# Antibody Fv swaps against a clostridial acyl carrier protein

Target, acyl carrier protein from Clostridia: MSCADKVKELIAKQLNKPVADITEEKDVKVDLGADSLDVVDMIMSFEDEFGISVPDEEAVNIKTVGDIIKLIDEKASK

Starting Fv, numbered sequentially along each chain: VH: EVQLQQSGPELVKPGASVKISCKASGYTSTLVIINWVKQSHGKSLEWIGDILVVLDMTSYNQKFKARATLTVDKSSSTAYMELRSLTSEDSAVYYCVKVIIFHNGKPSELVWGTGTTVTVSS VL: DIVMTQSPASLAVSLGQRATISCRASKSVIRNGNDYLHWYQQKPGQPPKLLIYLASNLYSGVPVRFSGSGSGTDFTLNIHPVEEEDVATYYCQHAVSSPTTFGSGTKLEIK

A model of the two together, with the target as the first chain:
């Protein structure tokens, strides 16, 4: 399963949406309806799944699903 | 035990605005959420909204959304709540609540502010 | 919105006995396998203080005579043995979704 596919799966699970709705251009707040706790849960879920840490400096730039995938790809070089 | 410092009491007239400050700890993680809660005399606690500090991302109780604005000044570690178009029903104590979520949803820190009394008098 | 129903509204308990406070949510408060249900103590003239987080976990510095139980929609706070310093109002809160909501409170008195 690709990093992108796994990220979309985790987002879909968190927001209780079909994975087909989770596309890279979607804004997690505006388009997908995430609240503050959703974002916190998603960040923790990504850190756990990919064995990474997301510092504040990098988190500040997260807006879309695509932003998240890019961040995870860059950090999850396993 | 430890409490967040909030600005002092406000006495205001109907139709006015109030802006309450809350000194919050600096940026310890991406998981810092500042909540605001209203407590009416003798009763219930109502959640007004919160702000996820790292993203400046706000969420509001629909009841307050048209009249409330939550902000954070990261350089001074101070959160603010502005409430506009005040009526006598807004007379209450207002609290900020800092929440830092550890993994699995566990709050590593959950600290209430000292409270700010707002009195709206005609 | 999830409605939190607390009972009783007030409770008088003898020193050394057990106080039991109930909280019911109109919908499940489970999120990611955890019950996002918190308990607070508020003494007159003071802000609330966290006692129990995620239904059953004792917050740092809180005496072991406080305990929480329950899951899903039905929750209980127990205080045993009740001491003089426990005179306060107790609130439950769900934090599973926006808006978060509180119960109406239970005032504990010593009889």
């Amino acid at each position: 399963m690709s990093c992108a596919d796994k990220v979309k799966e985790l987002i879909a699970k968190q927001l209780n949406k079909p994975v087909a709705d989770i596309t890279e251009e979607k804004d997690v707040k505006v388009d997908l309806g995430a609240d503050s706790l959703d974002v916190v849960d998603m960040i923790m879920s990504f850190e756990d799944e990919f064995g990474i840490s997301v510092p504040d400096e990098e988190a500040v730039n997260i807006k879309t699903v695509g932003d998240i995938i890019k961040l995870i790809d860059e950090k999850a070089s396993k | 035990e430890v409490q967040l410092q909030q600005s002092g009491p406000e006495l205001v007239k109907p139709g006015a605005s109030v802006k309450i400050s809350c000194k919050a700890s600096g940026y310890t993680s991406t998981l810092v959420i500042i909540n605001w809660v209203k407590q009416s005399h003798g009763k219930s606690l109502e959640w007004i909204g919160d702000i996820l500090v790292v993203l400046d991302m706000t969420s509001y109780n629909q009841k307050f959304k048209a009249r409330a604005t939550l902000t954070v000044d990261k350089s001074s570690s101070t959160a603010y709540m502005e409430l506009r178009s005040l009526t006598s029903e807004d007379s209450a104590v207002y609290y900020c609540v800092k929440v830092i979520i550890f993994h699995n949803g566990k709050p590593s820190e959950l600290v209430w502010g000292t409270g700010t009394t707002v009195t709206v008098s005609s | 919105d999830i409605v939190m129903t607390q009972s009783p509204a007030s409770l008088a308990v003898s020193l050394g006995q057990r106080a039991t406070i109930s909280c019911r949510a109109s919908k499940s408060v489970i999120r990611n396998g955890n019950d996002y249900l918190h308990w607070y103590q508020q003494k007159p003239g003071q802000p609330p203080k966290l006692l129990i987080y995620l239904a059953s976990n004792l917050y740092s510095g809180v005496p072991v005579r406080f305990s929480g139980s329950g899951s899903g929609t039905d929750f209980t706070l127990n205080i045993h043995p009740v001491e003089e310093e426990d005179v306060a109002t107790y609130y439950c809160q769900h934090a599973v979704s926006s808006p978060t909501t509180f119960g109406s409170g239970t005032k504990l008195e010593i009889k």

All structures and binding changes here are computed from modelled interfaces, not measured.

## Heavy-chain Leu55→Val + Ser59→Ala + light-chain Arg31→Glu

This triple mutant is predicted to weaken binding sharply against the starting design, which is the first baseline. Originally, heavy-chain Leu55 rests on target Ala59 and Val60, and heavy-chain Ser59 grazes target Ser36. Light-chain Arg31 forms salt bridges with target Asp35 and Asp38 and lies against Leu37. The mutant cannot be placed reliably, so its contacts are unknown. Repulsion between the new glutamate and those aspartates is a plausible cause, though the swaps are not tested separately.

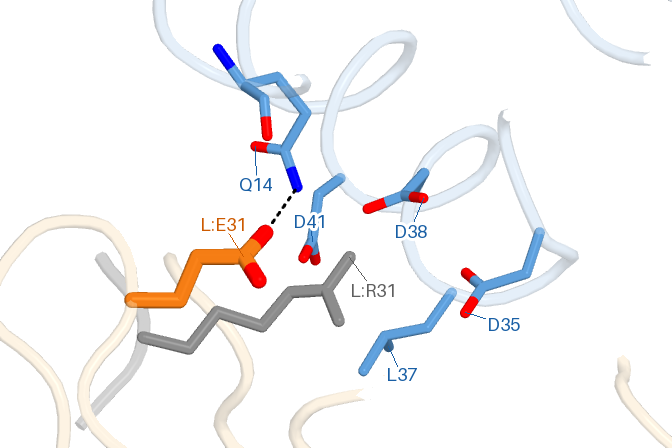
Light-chain Arg31→Glu near target Asp35, Leu37 and Asp38, with the old side chain gray, the new one orange and target residues blue. Only one of the repeated predictions is pictured each time, with dashes for its possible hydrogen bonds; the discussion ignores those that don't recur across predictions.

## Heavy-chain Tyr27→Trp + Ile33→Phe

Together, Tyr27→Trp and Ile33→Phe are predicted to impair binding. In CDR-H1, position 27 loses its faint touch on target Asp56, while Phe33 covers target Ser36 and Val40 as isoleucine does. Heavy-chain Ser59 gains a hydrogen bond to target Ser36. The larger rings reach nothing new, but the contacts do not clearly explain the loss.

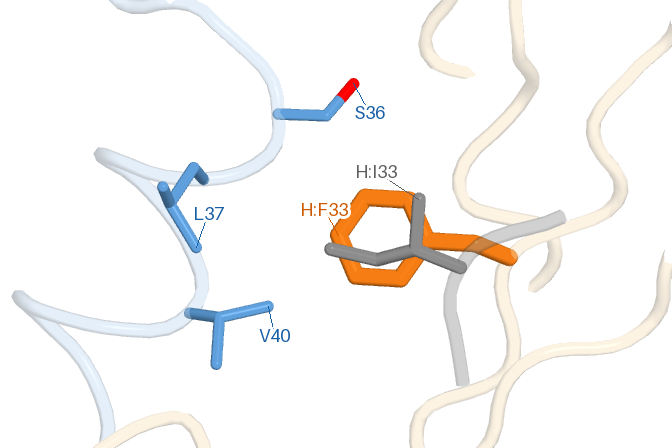
Heavy-chain Ile33→Phe beside target Ser36, Leu37 and Val40.

## Heavy-chain Leu55→Tyr + Thr58→Ser + light-chain Ser98→Pro

The model predicts that these three swaps destabilize the complex. Heavy-chain Tyr55 keeps target Ala59 but trades Val60 for Val39 and Ile43. Heavy-chain Ser58 retains the hydrogen bond to target Lys29, which uses the binder's backbone and so need not depend on threonine. Light-chain Pro98 sits more firmly against target Asp35 than serine does. The added packing brings no net benefit, and no single cause stands out.

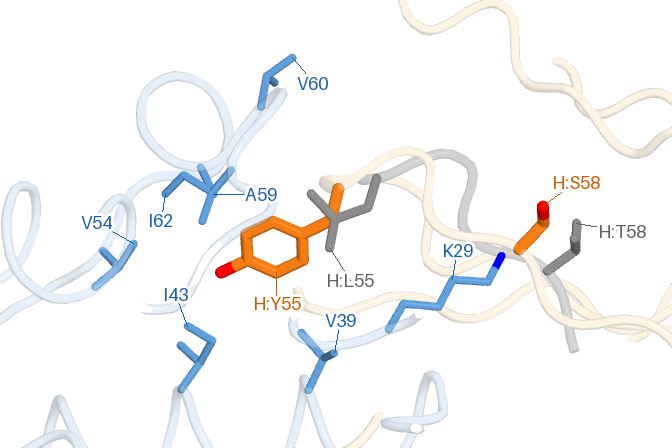
Heavy-chain Leu55→Tyr + Thr58→Ser with target Lys29, Val39, Ile43, Ala59 and Val60.

## Heavy-chain Phe102→Ile

Phe102→Ile is predicted to leave binding essentially unchanged. Both the aromatic ring and the smaller branched side chain only brush target Met44, which suggests that this CDR-H3 position bears little of the interface. The starting design remains the baseline.

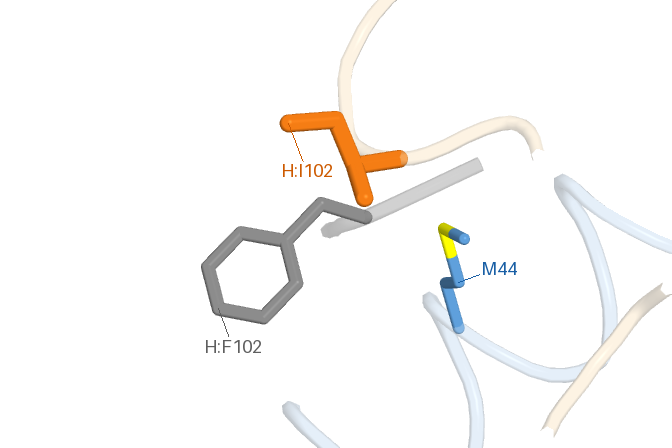
Heavy-chain Phe102→Ile near target Met44.

## Heavy-chain Leu31→Ile

On its own, Leu31→Ile is predicted to weaken binding. Leucine lies across target Val40 and Met44, whereas isoleucine meets only Ile43. The two side chains are equally large and similarly hydrophobic, so shape probably matters: branching closer to the backbone may keep isoleucine from settling onto this stretch of helix.

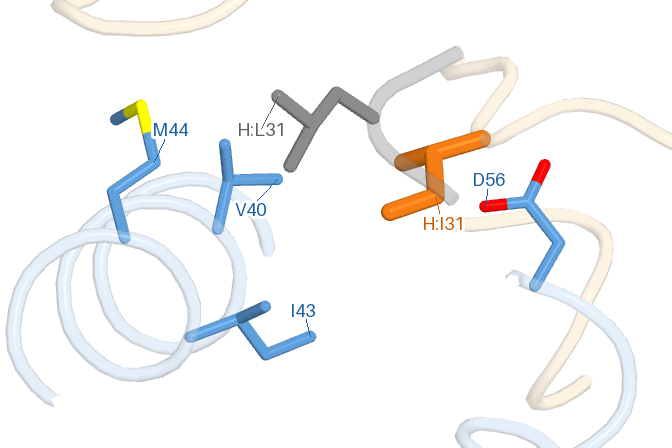
Heavy-chain Leu31→Ile among target Val40, Ile43 and Met44.

## Heavy-chain Thr30→Ser + light-chain Val96→Ala

This pair of swaps is predicted to strengthen binding. Heavy-chain Thr30 hydrogen-bonds to target Asp56 through its backbone, while Ser30 bonds through its side chain, a small hydroxyl well suited to a carboxylate. Light-chain position 96 in CDR-L3 has no lasting target contact as either residue. The altered hydrogen bond may help, but so may an indirect effect of the alanine. Both swaps enter the baseline.

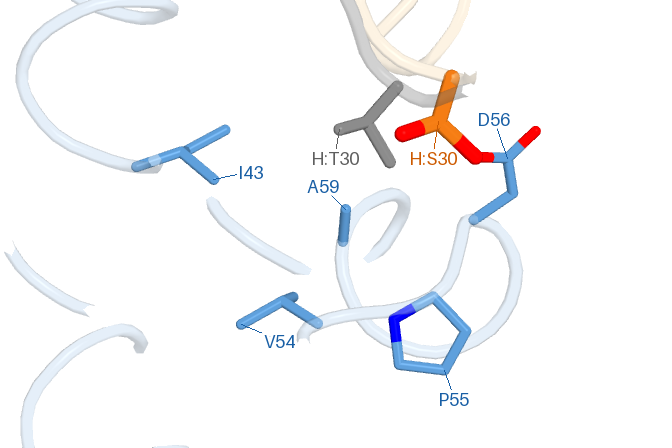
Heavy-chain Thr30→Ser beside target Pro55, Asp56 and Ala59.

## Heavy-chain Phe102→Ile on the updated baseline

In this background, Phe102→Ile is predicted to improve binding, and it is carried forward. Phenylalanine skims target Asp41 and Met44, and isoleucine skims only Met44. Heavy-chain Leu55 also stops packing against target Val60, and heavy-chain His103 against Met44. These contacts do not explain the gain. Since the same swap is neutral in the starting design, its value may depend on the surrounding sequence.

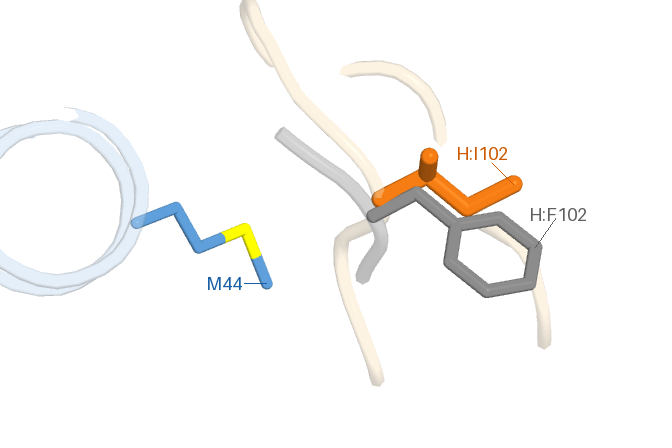
Heavy-chain Phe102→Ile next to target Met44.

## Heavy-chain Asp50→Asn + Leu55→Trp + Asn104→Phe

These swaps are predicted to destabilize the complex severely. Asn50 preserves the hydrogen bond to target Ser36. Trp55 spreads beyond target Ala59 to Val39, Ile43, Ile62 and Ile68, and Phe104 turns a faint touch on target Asp41 into packing on Asp41 and Met44. Light-chain Arg31 and Asn32 gain polar bonds to target Asp41. However, heavy-chain Ile33 and Met57 lose target Ser36, and heavy-chain Ile101 loses Leu37. The bulky rings may win outer contacts by disturbing the central fit.

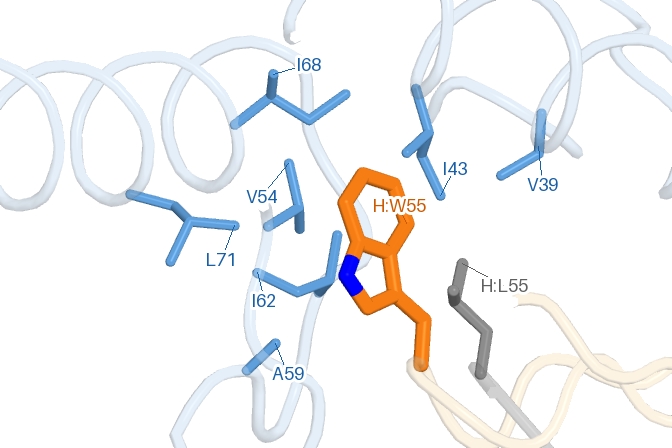
Heavy-chain Leu55→Trp with target Val39, Ile43, Ala59, Ile62 and Ile68.

## Light-chain Asn32→Leu + Pro99→Arg

Predicted binding holds about steady with Asn32→Leu + Pro99→Arg, and neither swap is kept. Like asparagine, Leu32 only grazes target Lys13 and Gln14, now also brushing Asp41. Position 99 stays clear of the target, so its new charge finds no partner. Heavy-chain contacts shuffle: Ser30 gains a backbone hydrogen bond to target Asp56, Leu55 moves from target Ala59 to Val60, Ile101 moves from target Leu37 to Met44, and Met57 leaves target Ser36. These changes may roughly cancel.

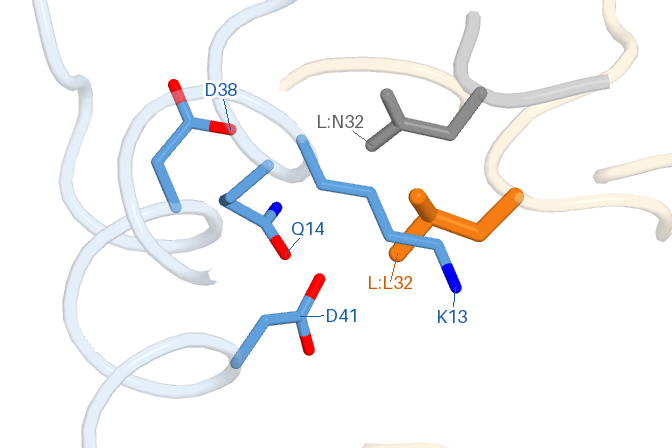
Light-chain Asn32→Leu near target Lys13, Gln14 and Asp41.

## Heavy-chain Ile100→Pro + His103→Pro + Asn104→Asp

This CDR-H3 mutant is predicted to impair binding greatly. Position 100 stays off the target, and Pro103 packs against target Met44, which histidine only skims. Asp104 loses asparagine's light touch on target Asp41. Heavy-chain Met57 also leaves target Ser36, and heavy-chain Leu55 shifts from target Ala59 to Val60. Such modest changes hardly account for the loss. The prolines may constrain the loop awkwardly, or the acidic target may repel the aspartate.

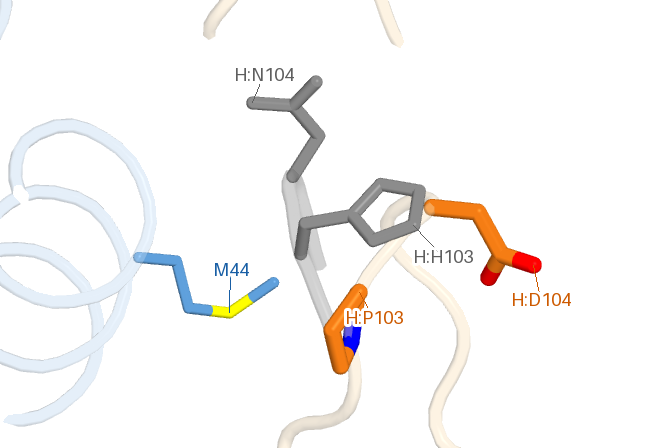
Heavy-chain His103→Pro + Asn104→Asp near target Met44, with the old binder overlaid on the new pose.

## Heavy-chain Leu31→Phe + Val54→Trp + Ile101→Trp

Three aromatic swaps together are predicted to weaken binding. Phe31 keeps leucine's contacts with target Val40, Ile43 and Met44, and Trp101 stays on target Leu37. Trp54 retains target Asp56, adds a hydrogen bond to its backbone and reaches target Ile43 and Val54. Heavy-chain Leu55 slides from target Ala59 to Ile62. Crowding is possible, but the contacts alone do not explain the result.

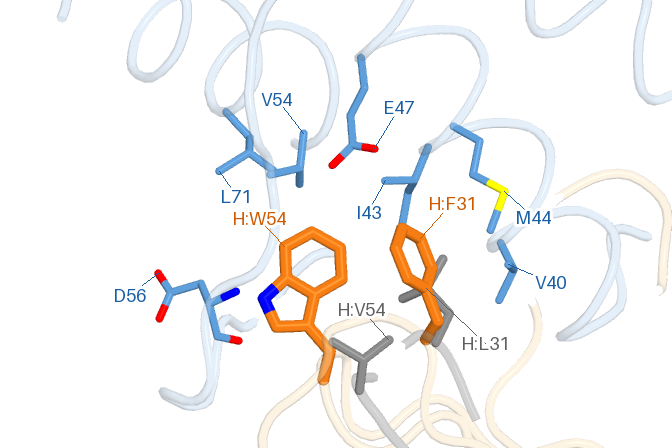
Heavy-chain Val54→Trp + Leu31→Phe with target Val40, Ile43, Met44, Val54 and Asp56.

## Heavy-chain Ser29→Phe + Val99→Ala + light-chain Asn32→Leu

This combination is predicted to stabilize the complex and becomes the baseline. Neither heavy-chain position holds a target contact before or after. Light-chain Leu32 now packs against target Gln14, which asparagine merely brushes. Heavy-chain Ile101 and His103 settle onto target Met44, with Ile101 leaving Leu37, and heavy-chain Leu55 exchanges target Ala59 for Val60. The heavy-chain swaps may reshape the loops from behind. Asn32→Leu also appears in a neutral mutant, so it cannot take the credit alone.

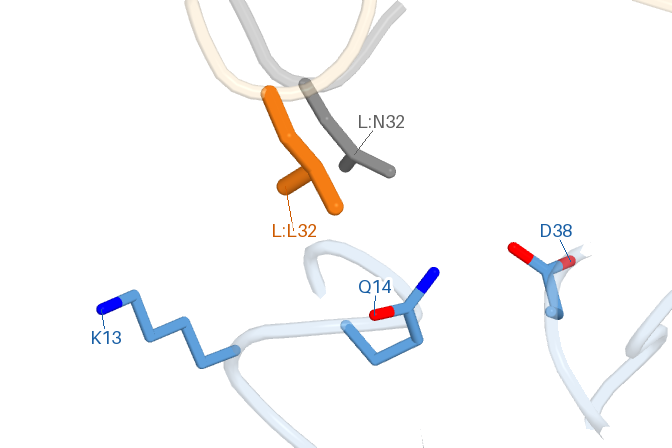
Light-chain Asn32→Leu beside target Lys13, Gln14 and Asp38.

## Heavy-chain Leu31→Ile + Leu55→Met + His103→Arg

With these swaps, binding is predicted to weaken. Ile31 abandons target Val40 and Ile43 for Asp56 and Ala59, and Met55 moves from target Val60 to Val39. Arg103 keeps target Met44 but replaces histidine's hydrogen bond to Asp48 with a salt bridge to Glu47. Heavy-chain Thr58 loses target Lys29, while light-chain Leu32 and Tyr36 lose target Gln14 and Leu37. Losses on both chains suggest a shifted pose, and isoleucine again misses target Val40, as it does when tested alone.

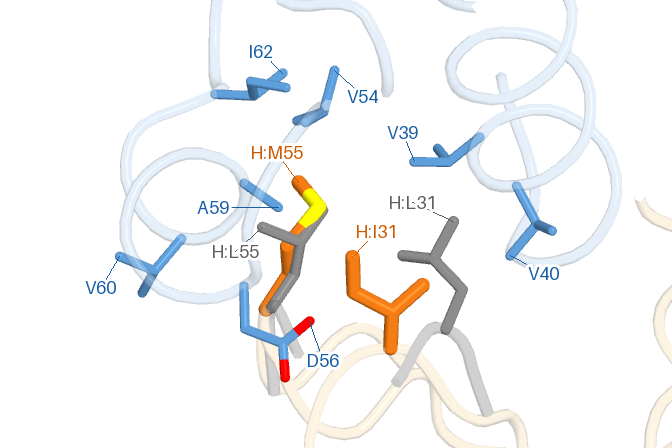
Heavy-chain Leu31→Ile + Leu55→Met with target Val39, Val40, Asp56, Ala59 and Val60.

## Heavy-chain Leu31→Phe + Leu52→Ile + light-chain Arg31→Lys

The mutant is predicted to impair binding. Heavy-chain Phe31 keeps target Ile43 but trades Val40 for Val54, and heavy-chain Ile52 adds target Ser36 to Val39 and Val40. Light-chain Lys31 preserves the salt bridges to target Asp35 and Asp38 without arginine's packing on Leu37. Heavy-chain Ser59 gains hydrogen bonds to target Lys29 and Ser36, while heavy-chain Met57 leaves target Asp35. The lost packing may outweigh the new polar bonds.

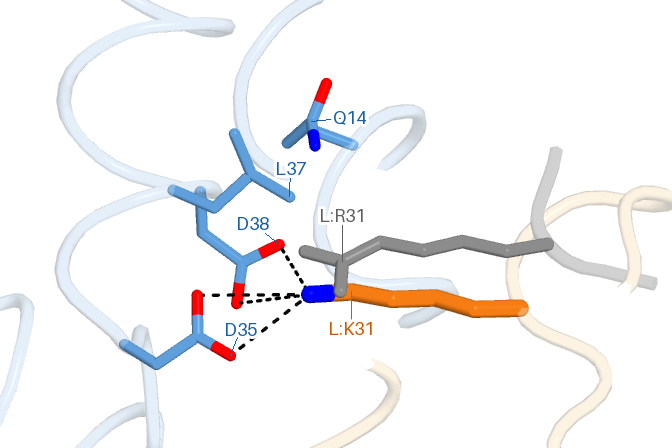
Light-chain Arg31→Lys with target Asp35, Leu37 and Asp38.

## Heavy-chain Phe29→Arg + light-chain Arg31→Phe

These two swaps are predicted to weaken binding drastically. Heavy-chain position 29 goes from no contact to a faint touch on target Met44. Light-chain Phe31 gives up the salt bridges and the packing on target Leu37, only skimming Gln14 and Asp38. Heavy-chain Ile101 and His103 both come off target Met44, and Ile101 also leaves Val40. Removing the positive charge from the aspartate pair is a likely contributor, although CDR-H3 loosens too.

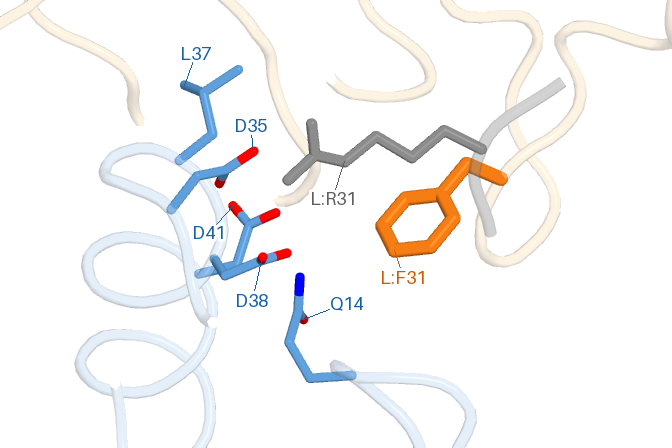
Light-chain Arg31→Phe near target Gln14, Asp35, Leu37 and Asp38.

## Heavy-chain Ile33→Gly

Ile33→Gly alone is predicted to destabilize the complex greatly. Isoleucine covers target Ser36, Leu37 and Val40, and glycine has no side chain to reach them. Heavy-chain Leu31 also loses target Val40. In CDR-H2, Val54 drifts from target Asp56 to Val39, and Leu55 from target Val60 to Val39 and Ile62. Ile33 thus appears both to fill the middle of the interface and to hold its neighbors in place.

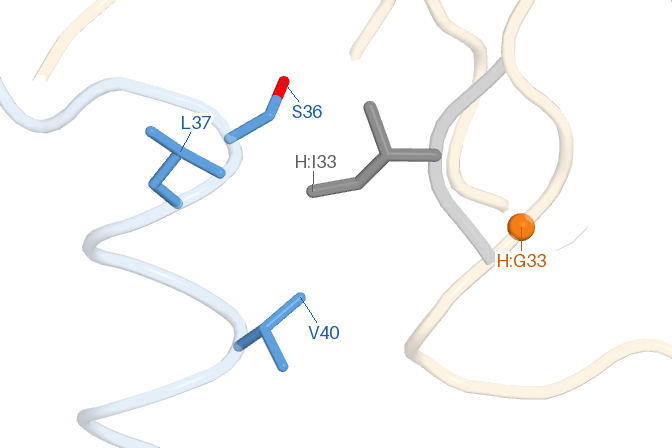
Heavy-chain Ile33→Gly beside target Ser36, Leu37 and Val40.

## The final design

The best design carries heavy-chain Ser29→Phe + Thr30→Ser + Val99→Ala + Phe102→Ile and light-chain Asn32→Leu + Val96→Ala. It is predicted to strengthen binding greatly over the start, with a confidently modelled interface.

Final sequence: VH: EVQLQQSGPELVKPGASVKISCKASGYTFSLVIINWVKQSHGKSLEWIGDILVVLDMTSYNQKFKARATLTVDKSSSTAYMELRSLTSEDSAVYYCVKAIIIHNGKPSELVWGTGTTVTVSS VL: DIVMTQSPASLAVSLGQRATISCRASKSVIRLGNDYLHWYQQKPGQPPKLLIYLASNLYSGVPVRFSGSGSGTDFTLNIHPVEEEDVATYYCQHAASSPTTFGSGTKLEIK

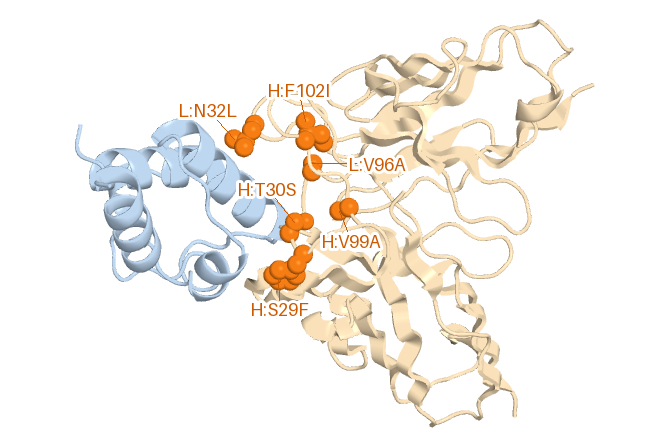
The final complex, with the target pale blue, the binder pale orange and side chains that differ from the start as orange spheres.

## What the predictions favor

The predictions favor medium-sized hydrophobic side chains along the target helix from Ser36 to Met44. Single swaps give the clearest evidence: heavy-chain Ile33 over target Ser36, Leu37 and Val40, and heavy-chain Leu31 on target Val40 and Ile43. Heavy-chain Leu52, Leu55, Met57 and Ile101 and light-chain Tyr36 extend this packing, with light-chain Leu32 on target Gln14.

Beside target Asp35 and Asp38, the model favors light-chain Arg31, which supplies both charge and packing on target Leu37. Every mutant replacing it fares worse, though each carries other swaps. The best design also keeps hydrogen bonds from heavy-chain Asp50 to target Ser36, from the heavy-chain Thr58 backbone to target Lys29, and from heavy-chain His103 to target Asp48.

The predictions argue against glycine at heavy-chain position 33 and isoleucine at heavy-chain position 31. More tentatively, they disfavor acidic or uncharged residues at light-chain position 31, bulky aromatics at the contacting heavy-chain positions, and added prolines in CDR-H3. Extra contacts alone do not reliably help. The predicted gains come with swaps at the edge of the interface or behind it that leave the central side chains in place.